Designing a minibinder against a putative pre-16S rRNA nuclease

The target was a bacterial protein annotated as a putative pre-16S rRNA nuclease, and the sequence used may represent one domain of it.

Target sequence: MGRVLGIDYGTVRVGIAMSDPMRIISSPHATIPYKSDKALVKDILDLMKEYDADEIVLGHPMGLSGNKTKKTEEVEKFCEMLRSTGVIVHLVDESFTSEEAKKIMHKMKKKSGHNKEMVDMIAASLILKDYLNSIKF

Starting binder, 63 residues long: SEEEGRERLKAEAMRELARFARMVRDWVKENLHEEGEDAEDVREFGRLAARMIQERLEAIERQ

Co-folded model of the target and the binder:
């Protein structure tokens, strides 16, 4: 059983998280620049090969009222592109376990004056954590 | 053996968790400016990450 890769999709930066081989923990791994959906697919496939990952968890953002947003549609389009390569992709609601975590992450992604790469990686790790909890509990 | 393999993977998970913890600590040190208007937000983010680390430690220990 291979690792699971967690993805926080964005059109500026993309946050990457990685599980351990036992799928117990999720850890921040990297933040990579966004260039295009096509380039991102290649980067992800390369990471999966390098780290022996079998599955992807992709954050599925929804509006606060539960309505689809432009970001929702961009993620769904990317998901279709990624799935077309044969990769197993799980779309996971970006609700995080608490509204507190959601608000903290939203606030930190908008602010300036700090290293945003860690924030992006933690966002990916939270998405992956929610998935790992759902398959163990 | 299967038990030896499980302990090796558990140890690997612990090392990865320790790296995660150090990354968070270093990020907070670099980005926390006590007199800045964002200081409390940085602290809140650090506390969120610390909770994630503690929960994962407990999950590893249950293995």
């Amino acid at each position: 059983m291979g690792r699971v890769l967690g993805i926080d999709y964005g059109t500026v930066r993309v946050g990457i998280a990685m599980s351990d081989p036992m799928r117990i923990i999720s850890s921040p791994h990297a933040t990579i620049p966004y260039k295009s959906d096509k380039a991102l697919v290649k980067d992800i496939l390369d990471l999966m090969k390098e780290y022996d990952a079998d599955e992807i968890v992709l954050g599925h953002p929804m509006g606060l009222s539960g309505n689809k947003t432009k970001k929702t549609e961009e993620v769904e389009k990317f998901c279709e592109m990624l799935r077309s390569t044969g990769v197993i992709v799980h779309l996971v609601d970006e609700s995080f376990t608490s509204e507190e975590a959601k608000k903290i992450m939203h606030k930190m992604k908008k602010k300036s004056g700090h290293n945003k790469e860690m924030v992006d990686m933690i966002a990916a790790s939270l998405i992956l954590k929610d998935y790992l909890n759902s398959i163990k509990f | 053996s299967e038990e030896e393999g499980r302990e090796r993977l558990k140890a690997e998970a612990m090392r990865e968790l320790a790296r995660f913890a150090r990354m968070v600590r270093d990020w907070v040190k670099e980005n926390l400016h006590e007199e800045g208007e964002d200081a409390e937000d940085v602290r809140e983010f650090g506390r969120l990450a610390a909770r994630m680390i503690q929960e994962r430690l407990e999950a590893i220990e249950r293995q």

The site spanned a helical face of the target, including I104, M105, M108, M118 and I122, and the adjoining strands and loops around M18 to H29. Charged residues such as R3, E100, K107, K111 and K129 bordered it. The binder lay against this surface with two helices.

All structures and binding effects described here came from computation, and none was measured. Each mutant was made from the best design at that point, called the current lead, and compared with it.

Mutant 1. E2P and L17I were made together in helix 1 of the binder. E2 had no stable contact with the target, and L17 only grazed target I25. The pair was predicted to be advantageous and became the current lead. P2 stayed clear of the target, while I17 packed against I25, and binder R56 lay near the similarly charged target K129. The branched isoleucine may have fitted that hydrophobic spot better, although proline could also have favored the start of the helix, and the two effects were not separated.

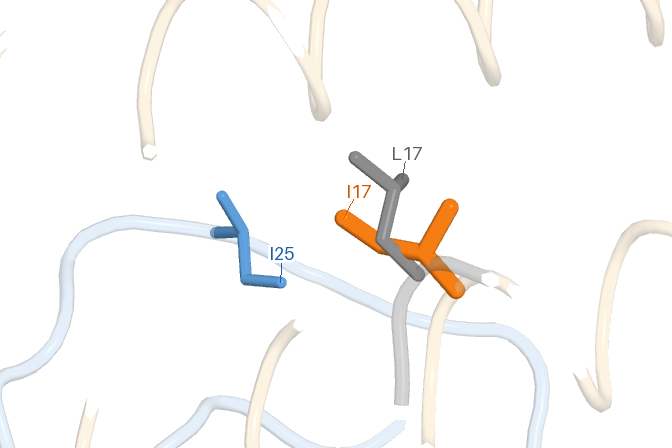
L17I beside target I25, with the old side chain in gray, the new one in orange and target residues in blue. Only one of the repeated predictions is pictured each time, with dashes for its possible hydrogen bonds; the text follows the consensus of the predictions, so the two can differ.

Mutant 2. E44A shortened a helix 2 glutamate that rested on target I104 and formed a salt bridge with K107, while lying near the acidic E100. Predicted affinity decreased, and the mutation was dropped. Alanine hardly reached I104 and could not pair with K107. The salt bridge from binder R51 to target E100 also disappeared, as did the hydrogen bonds from binder R19 to the target backbone. The glutamate's packing and charge pairing apparently outweighed any repulsion from E100.

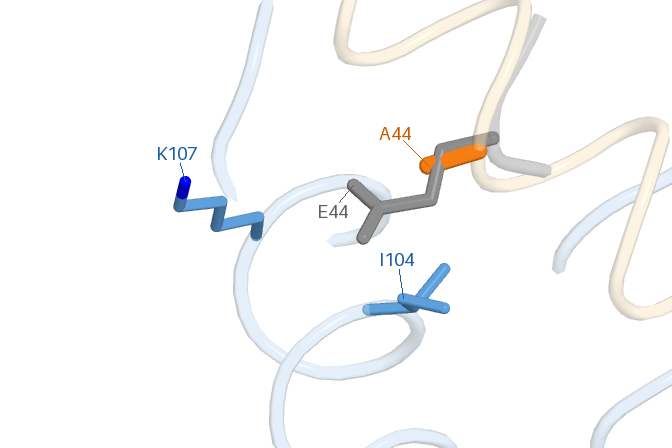
E44A with target I104 and K107.

Mutant 3. R19H replaced a helix 1 arginine that hydrogen-bonded to the backbone of target P28 and H29. This was expected to hurt binding, so the current lead kept R19. Histidine made no lasting contact, probably because it was too short to reach the same backbone groups. Elsewhere, binder V24 gained packing on target M118, binder I17 lost I25, and binder R56 exchanged its hydrogen bonds to target S26 and S125 for one to S27.

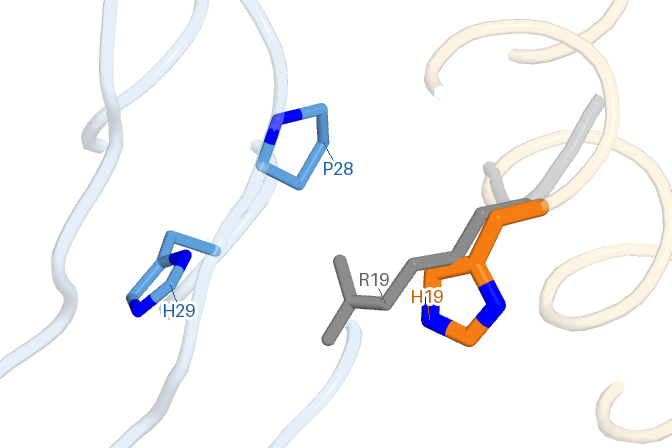
R19H with target P28 and H29.

Mutant 4. Q63R changed the binder's last residue, which lay beyond helix 2 and leaned on target I24. The mutant had lower predicted affinity and was set aside. Arginine kept the I24 contact and added a salt bridge to target D20, but binder I17 lost its packing on I25 and binder R56 lost a hydrogen bond to S26. These contacts did not clearly explain the result. An ion pair at an exposed chain end may simply have been worth little.

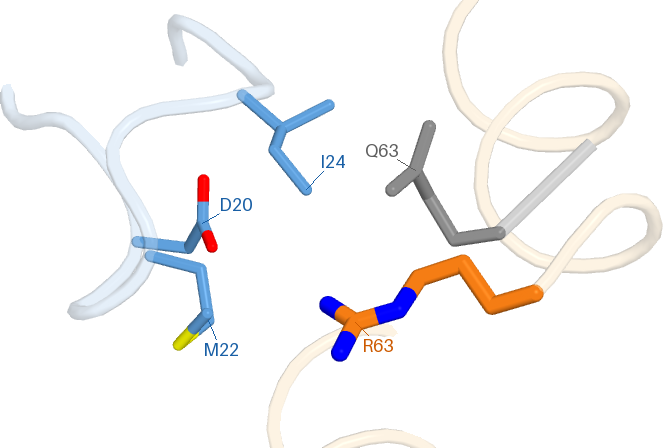
Q63R with target D20, M22 and I24.

Mutant 5. W27N in helix 1 was combined with D38Y in the loop between the binder's helices. W27 had packed against target M108, H114, N115 and M118 and hydrogen-bonded to the N115 backbone, while D38 had formed a salt bridge with K111. The combination was predicted to be severely damaging and was discarded. The mutant could not be placed reliably on the target, so its contacts were unknown. Replacing a large aromatic ring with a small polar group was a plausible cause, but the loss of the aspartate's charge could also have contributed.

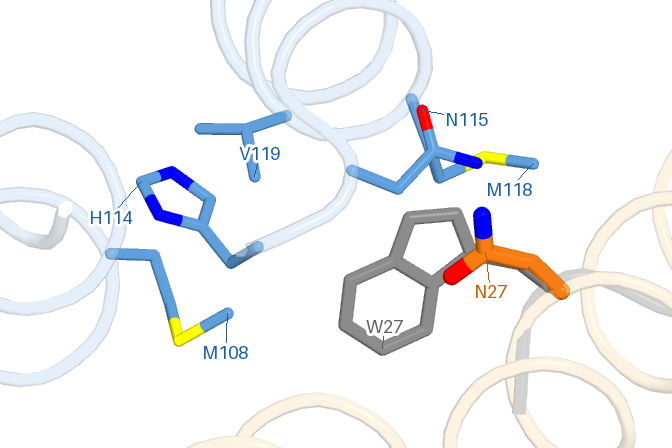
W27N with target M108, H114, N115, M118 and V119.

Mutant 6. E16M replaced a helix 1 glutamate whose contact was a salt bridge to target R3. It was predicted to boost binding greatly, and the mutant became the current lead. Methionine packed against target S19, D20 and S27, and binder F20 gained contact with M118. A flexible, uncharged side chain probably filled this space better and avoided placing a carboxylate near D20. Target R3 still had a partner in binder E12.

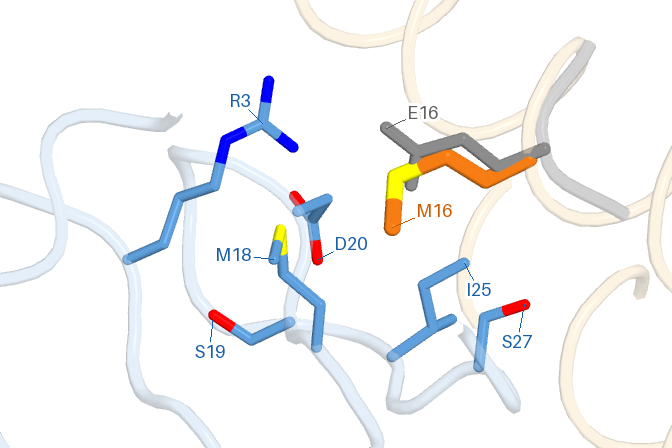
E16M with target R3, M18, S19, D20, I25 and S27.

Mutant 7. W27F put a smaller aromatic ring in place of the helix 1 tryptophan that lay against target M108, H114, N115 and M118. The change was predicted to diminish binding, and tryptophan was retained. Phenylalanine lost both the H114 contact and the hydrogen bond to the N115 backbone. Binder V42 gained packing on M108, but binder N31 lost its own bond to N115, and binder D41 and F45 lost packing on K107 and M105, respectively. The position seemed to need the breadth of the indole ring, its NH donor, or both.

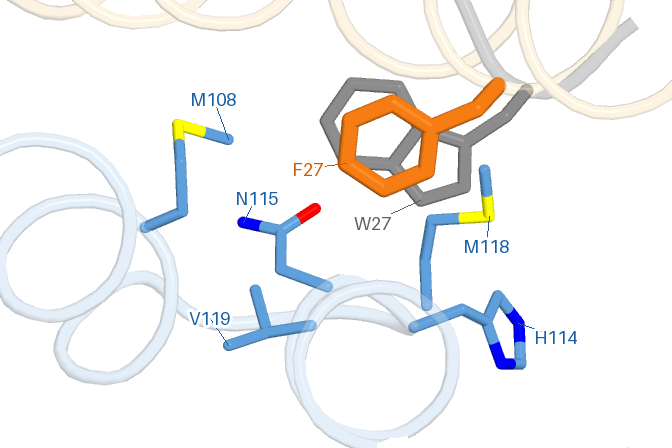
W27F with target M108, H114, N115, M118 and V119.

Mutant 8. V24T in helix 1 was paired with R56G in helix 2. V24 had only brushed target M118, whereas R56 had packed on I25 and hydrogen-bonded to S26 and S125. Predicted affinity increased, and both mutations were carried into the current lead. T24 remained marginal to the interface, and G56 scarcely touched I25. However, binder M16 gained packing on target M18, binder M23 on P28 and binder M52 on S125, while binder F20 lost M118. Removing the bulky arginine may have let the helices settle closer, though neither mutation was tested alone.

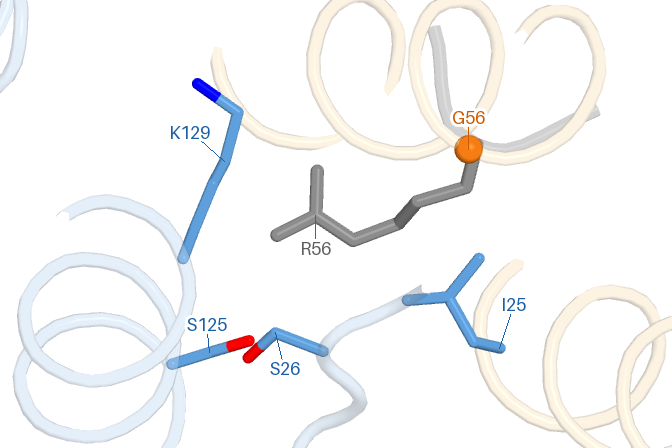
R56G with target I25, S26, S125 and K129.

Mutant 9. R25A removed a helix 1 arginine that made no persistent contact with the target. It was predicted to be tolerated, with essentially no change, and was not adopted. Alanine made no contact either, consistent with a helix-compatible substitution away from the interface.

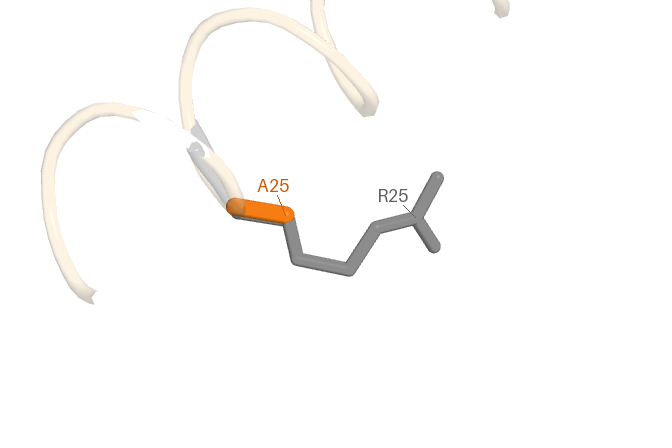
R25A, with no target residue near enough to be drawn.

Mutant 10. E55W and G56N changed adjacent residues in helix 2. E55 had formed a salt bridge with target K129, and G56 had made only slight contact with I25. Predicted affinity was about the same, so the current lead stood. W55 packed against target I25, K129 and N133, while N56 packed on I25 and hydrogen-bonded to the S26 backbone. Binder M16 shifted from target M18 to I25, and binder I60 picked up I24. The added contacts may have just offset the lost salt bridge and the cost of accommodating larger side chains.

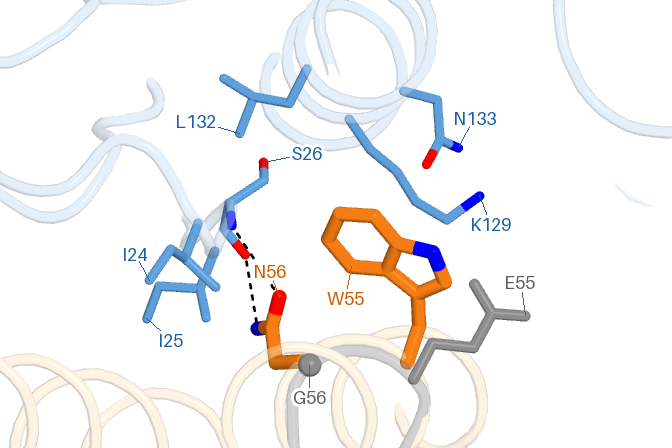
E55W and G56N with target I24, I25, S26, K129, L132 and N133.

Mutant 11. D41E lengthened a helix 2 aspartate that packed against and formed salt bridges with target K107 and K111. The effect on binding was predicted to be neutral, and D41 stayed. Glutamate kept its interactions with K111 but lost those with K107. Either acid appeared adequate here, perhaps because binder E44 already paired with K107.

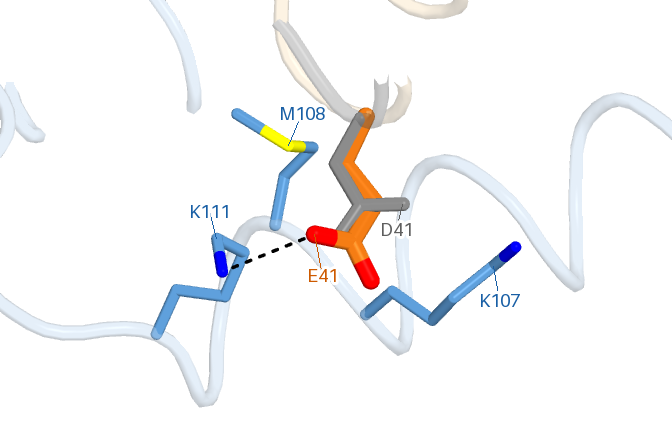
D41E with target K107, M108 and K111.

Mutant 12. N31E in helix 1 accompanied M52A in helix 2. N31 had rested on target H114 and hydrogen-bonded to the N115 backbone, and M52 had packed against I122, S125 and L126. Together the mutations were expected to hurt, and neither was kept. E31 only skimmed target G113, H114 and N115, while A52 packed on K129 in place of the methionine's partners. Among other shifts, binder W27 traded H114 for V119, and binder E44 lost its salt bridge to K107. The missing amide bond or the vacated hydrophobic space could each have been responsible.

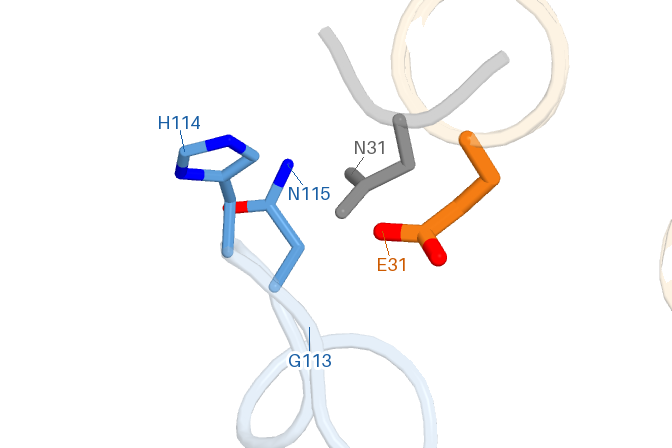
N31E with target G113, H114 and N115.

Mutant 13. F45Y added a hydroxyl to the helix 2 phenylalanine that sat among target I104, M105, M108, M118, V119 and I122. Predicted affinity was lower, and the current lead kept phenylalanine. Tyrosine preserved most of the packing, apart from that on M118, and hydrogen-bonded to the backbone of M118 and V119. Those bonds probably did not repay the cost of burying a polar group in a snug hydrophobic pocket.

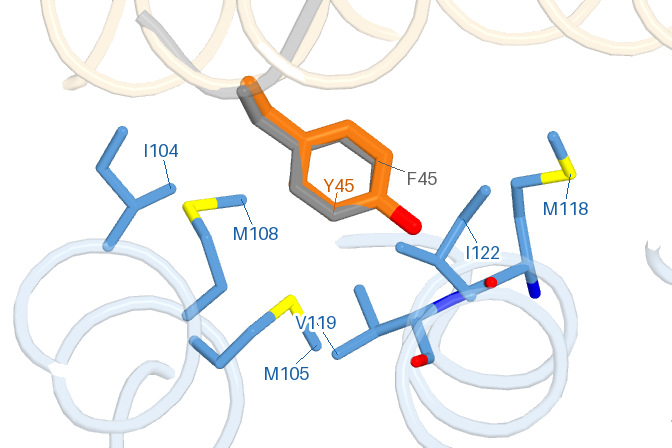
F45Y with target I104, M105, M108, M118, V119 and I122.

Mutant 14. I60W enlarged a residue near the end of helix 2 that packed on target I25. The substitution was predicted to be tolerated but brought no gain, and I60 remained. Tryptophan lost the I25 packing and made only glancing contact with I24, suggesting that this peripheral position contributed little.

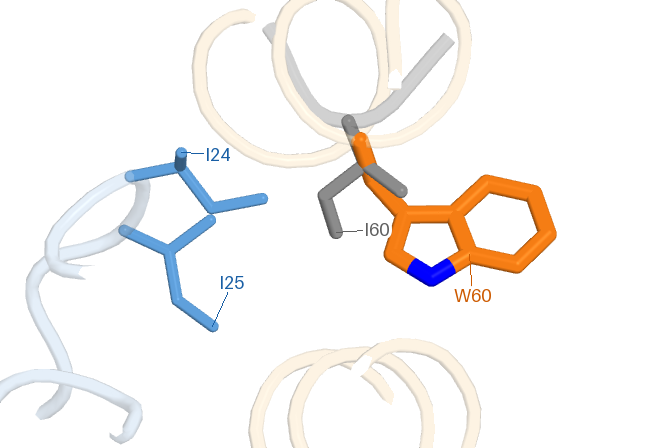
I60W with target I24 and I25.

Mutant 15. F20I in helix 1 was combined with I60V in helix 2. F20 had packed against target S27, P28 and I122, and I60 against I25. Predicted affinity decreased sharply, and the pair was rejected. I20 kept S27 and P28 but no longer reached I122, V60 only brushed I24 and I25, and binder M16 lost target M18. Since position 60 had given up its I25 packing without penalty in mutant 14, the loss of the phenyl ring was the likelier cause, although F20I was not tested alone.

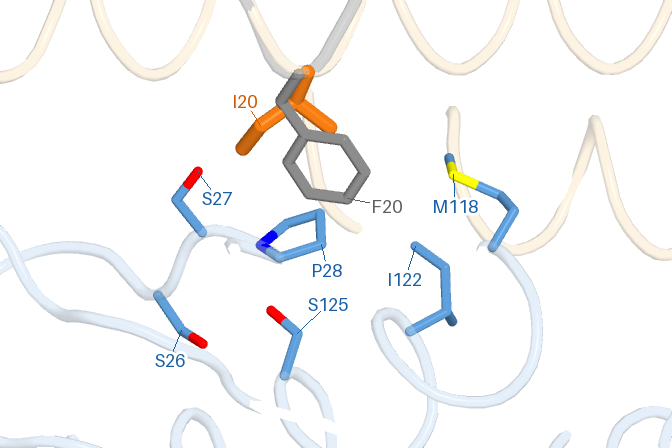
F20I with target S26, S27, P28, M118, I122 and S125.

Mutant 16. R6Y, early in helix 1, was made together with F45Y in helix 2. R6 had no regular contact with the target, and F45 filled the pocket around target M105, M108 and I122. The pair was predicted to be damaging and was not carried forward. Y6 packed on target M22, while Y45 again exchanged its M118 packing for backbone hydrogen bonds. Binder M16 gained target I25, binder A13 lost it, and binder M52 gained K129. F45Y alone had also lowered predicted affinity, so it probably drove this result, with Y6 failing to compensate.

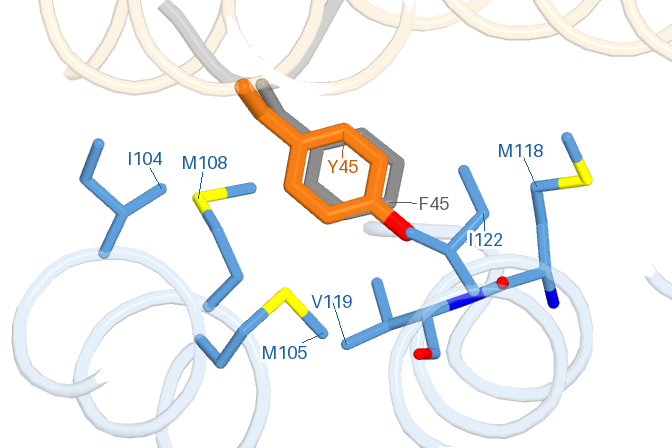
F45Y with target I104, M105, M108, M118, V119 and I122.

The best design overall was mutant 8, which carried E2P, E16M, L17I, V24T and R56G. Its predicted affinity was far higher than that of the starting binder, and its interface was modelled with confidence.

Final binder: SPEEGRERLKAEAMRMIARFARMTRDWVKENLHEEGEDAEDVREFGRLAARMIQEGLEAIERQ

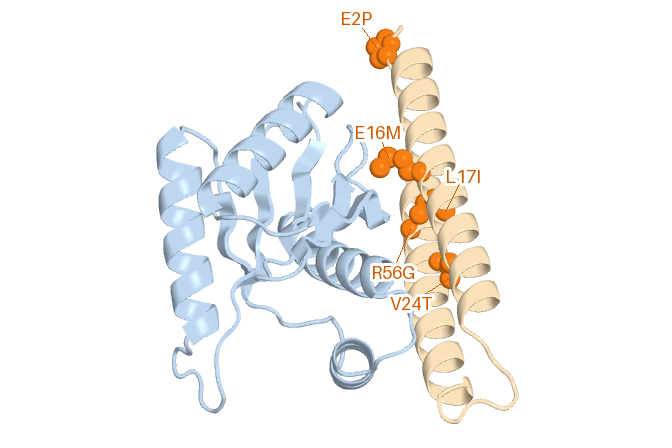
The whole final complex, with the target in pale blue, the binder in pale orange and the side chains that differ from the start as orange spheres.

For this target, the predictions favored a hydrophobic center built on binder F45 in the pocket between target I104 and I122, W27 against M108 and the H114–N115 loop, and probably F20 spanning P28 and I122. They strongly favored methionine over glutamate at binder position 16, beside target S19, D20 and S27. Binder M23, L48 and M52 extended the nonpolar surface, though none was varied alone. Around this center, the predictions favored the long arginine at position 19 for the P28–H29 backbone, glutamate at 44 for K107, and either acid at 41 for K111. Isoleucine at 17 and glycine at 56 each came with a predicted gain, but only alongside another mutation, and positions 25 and 60 appeared permissive. The changes to avoid were a smaller ring at 27, a hydroxyl at 45, shorter side chains at 19 and 44, arginine at 63 and, probably, loss of the ring at 20. Extra hydrogen bonds and salt bridges did not in themselves raise predicted affinity, whereas closer nonpolar packing accompanied each predicted gain.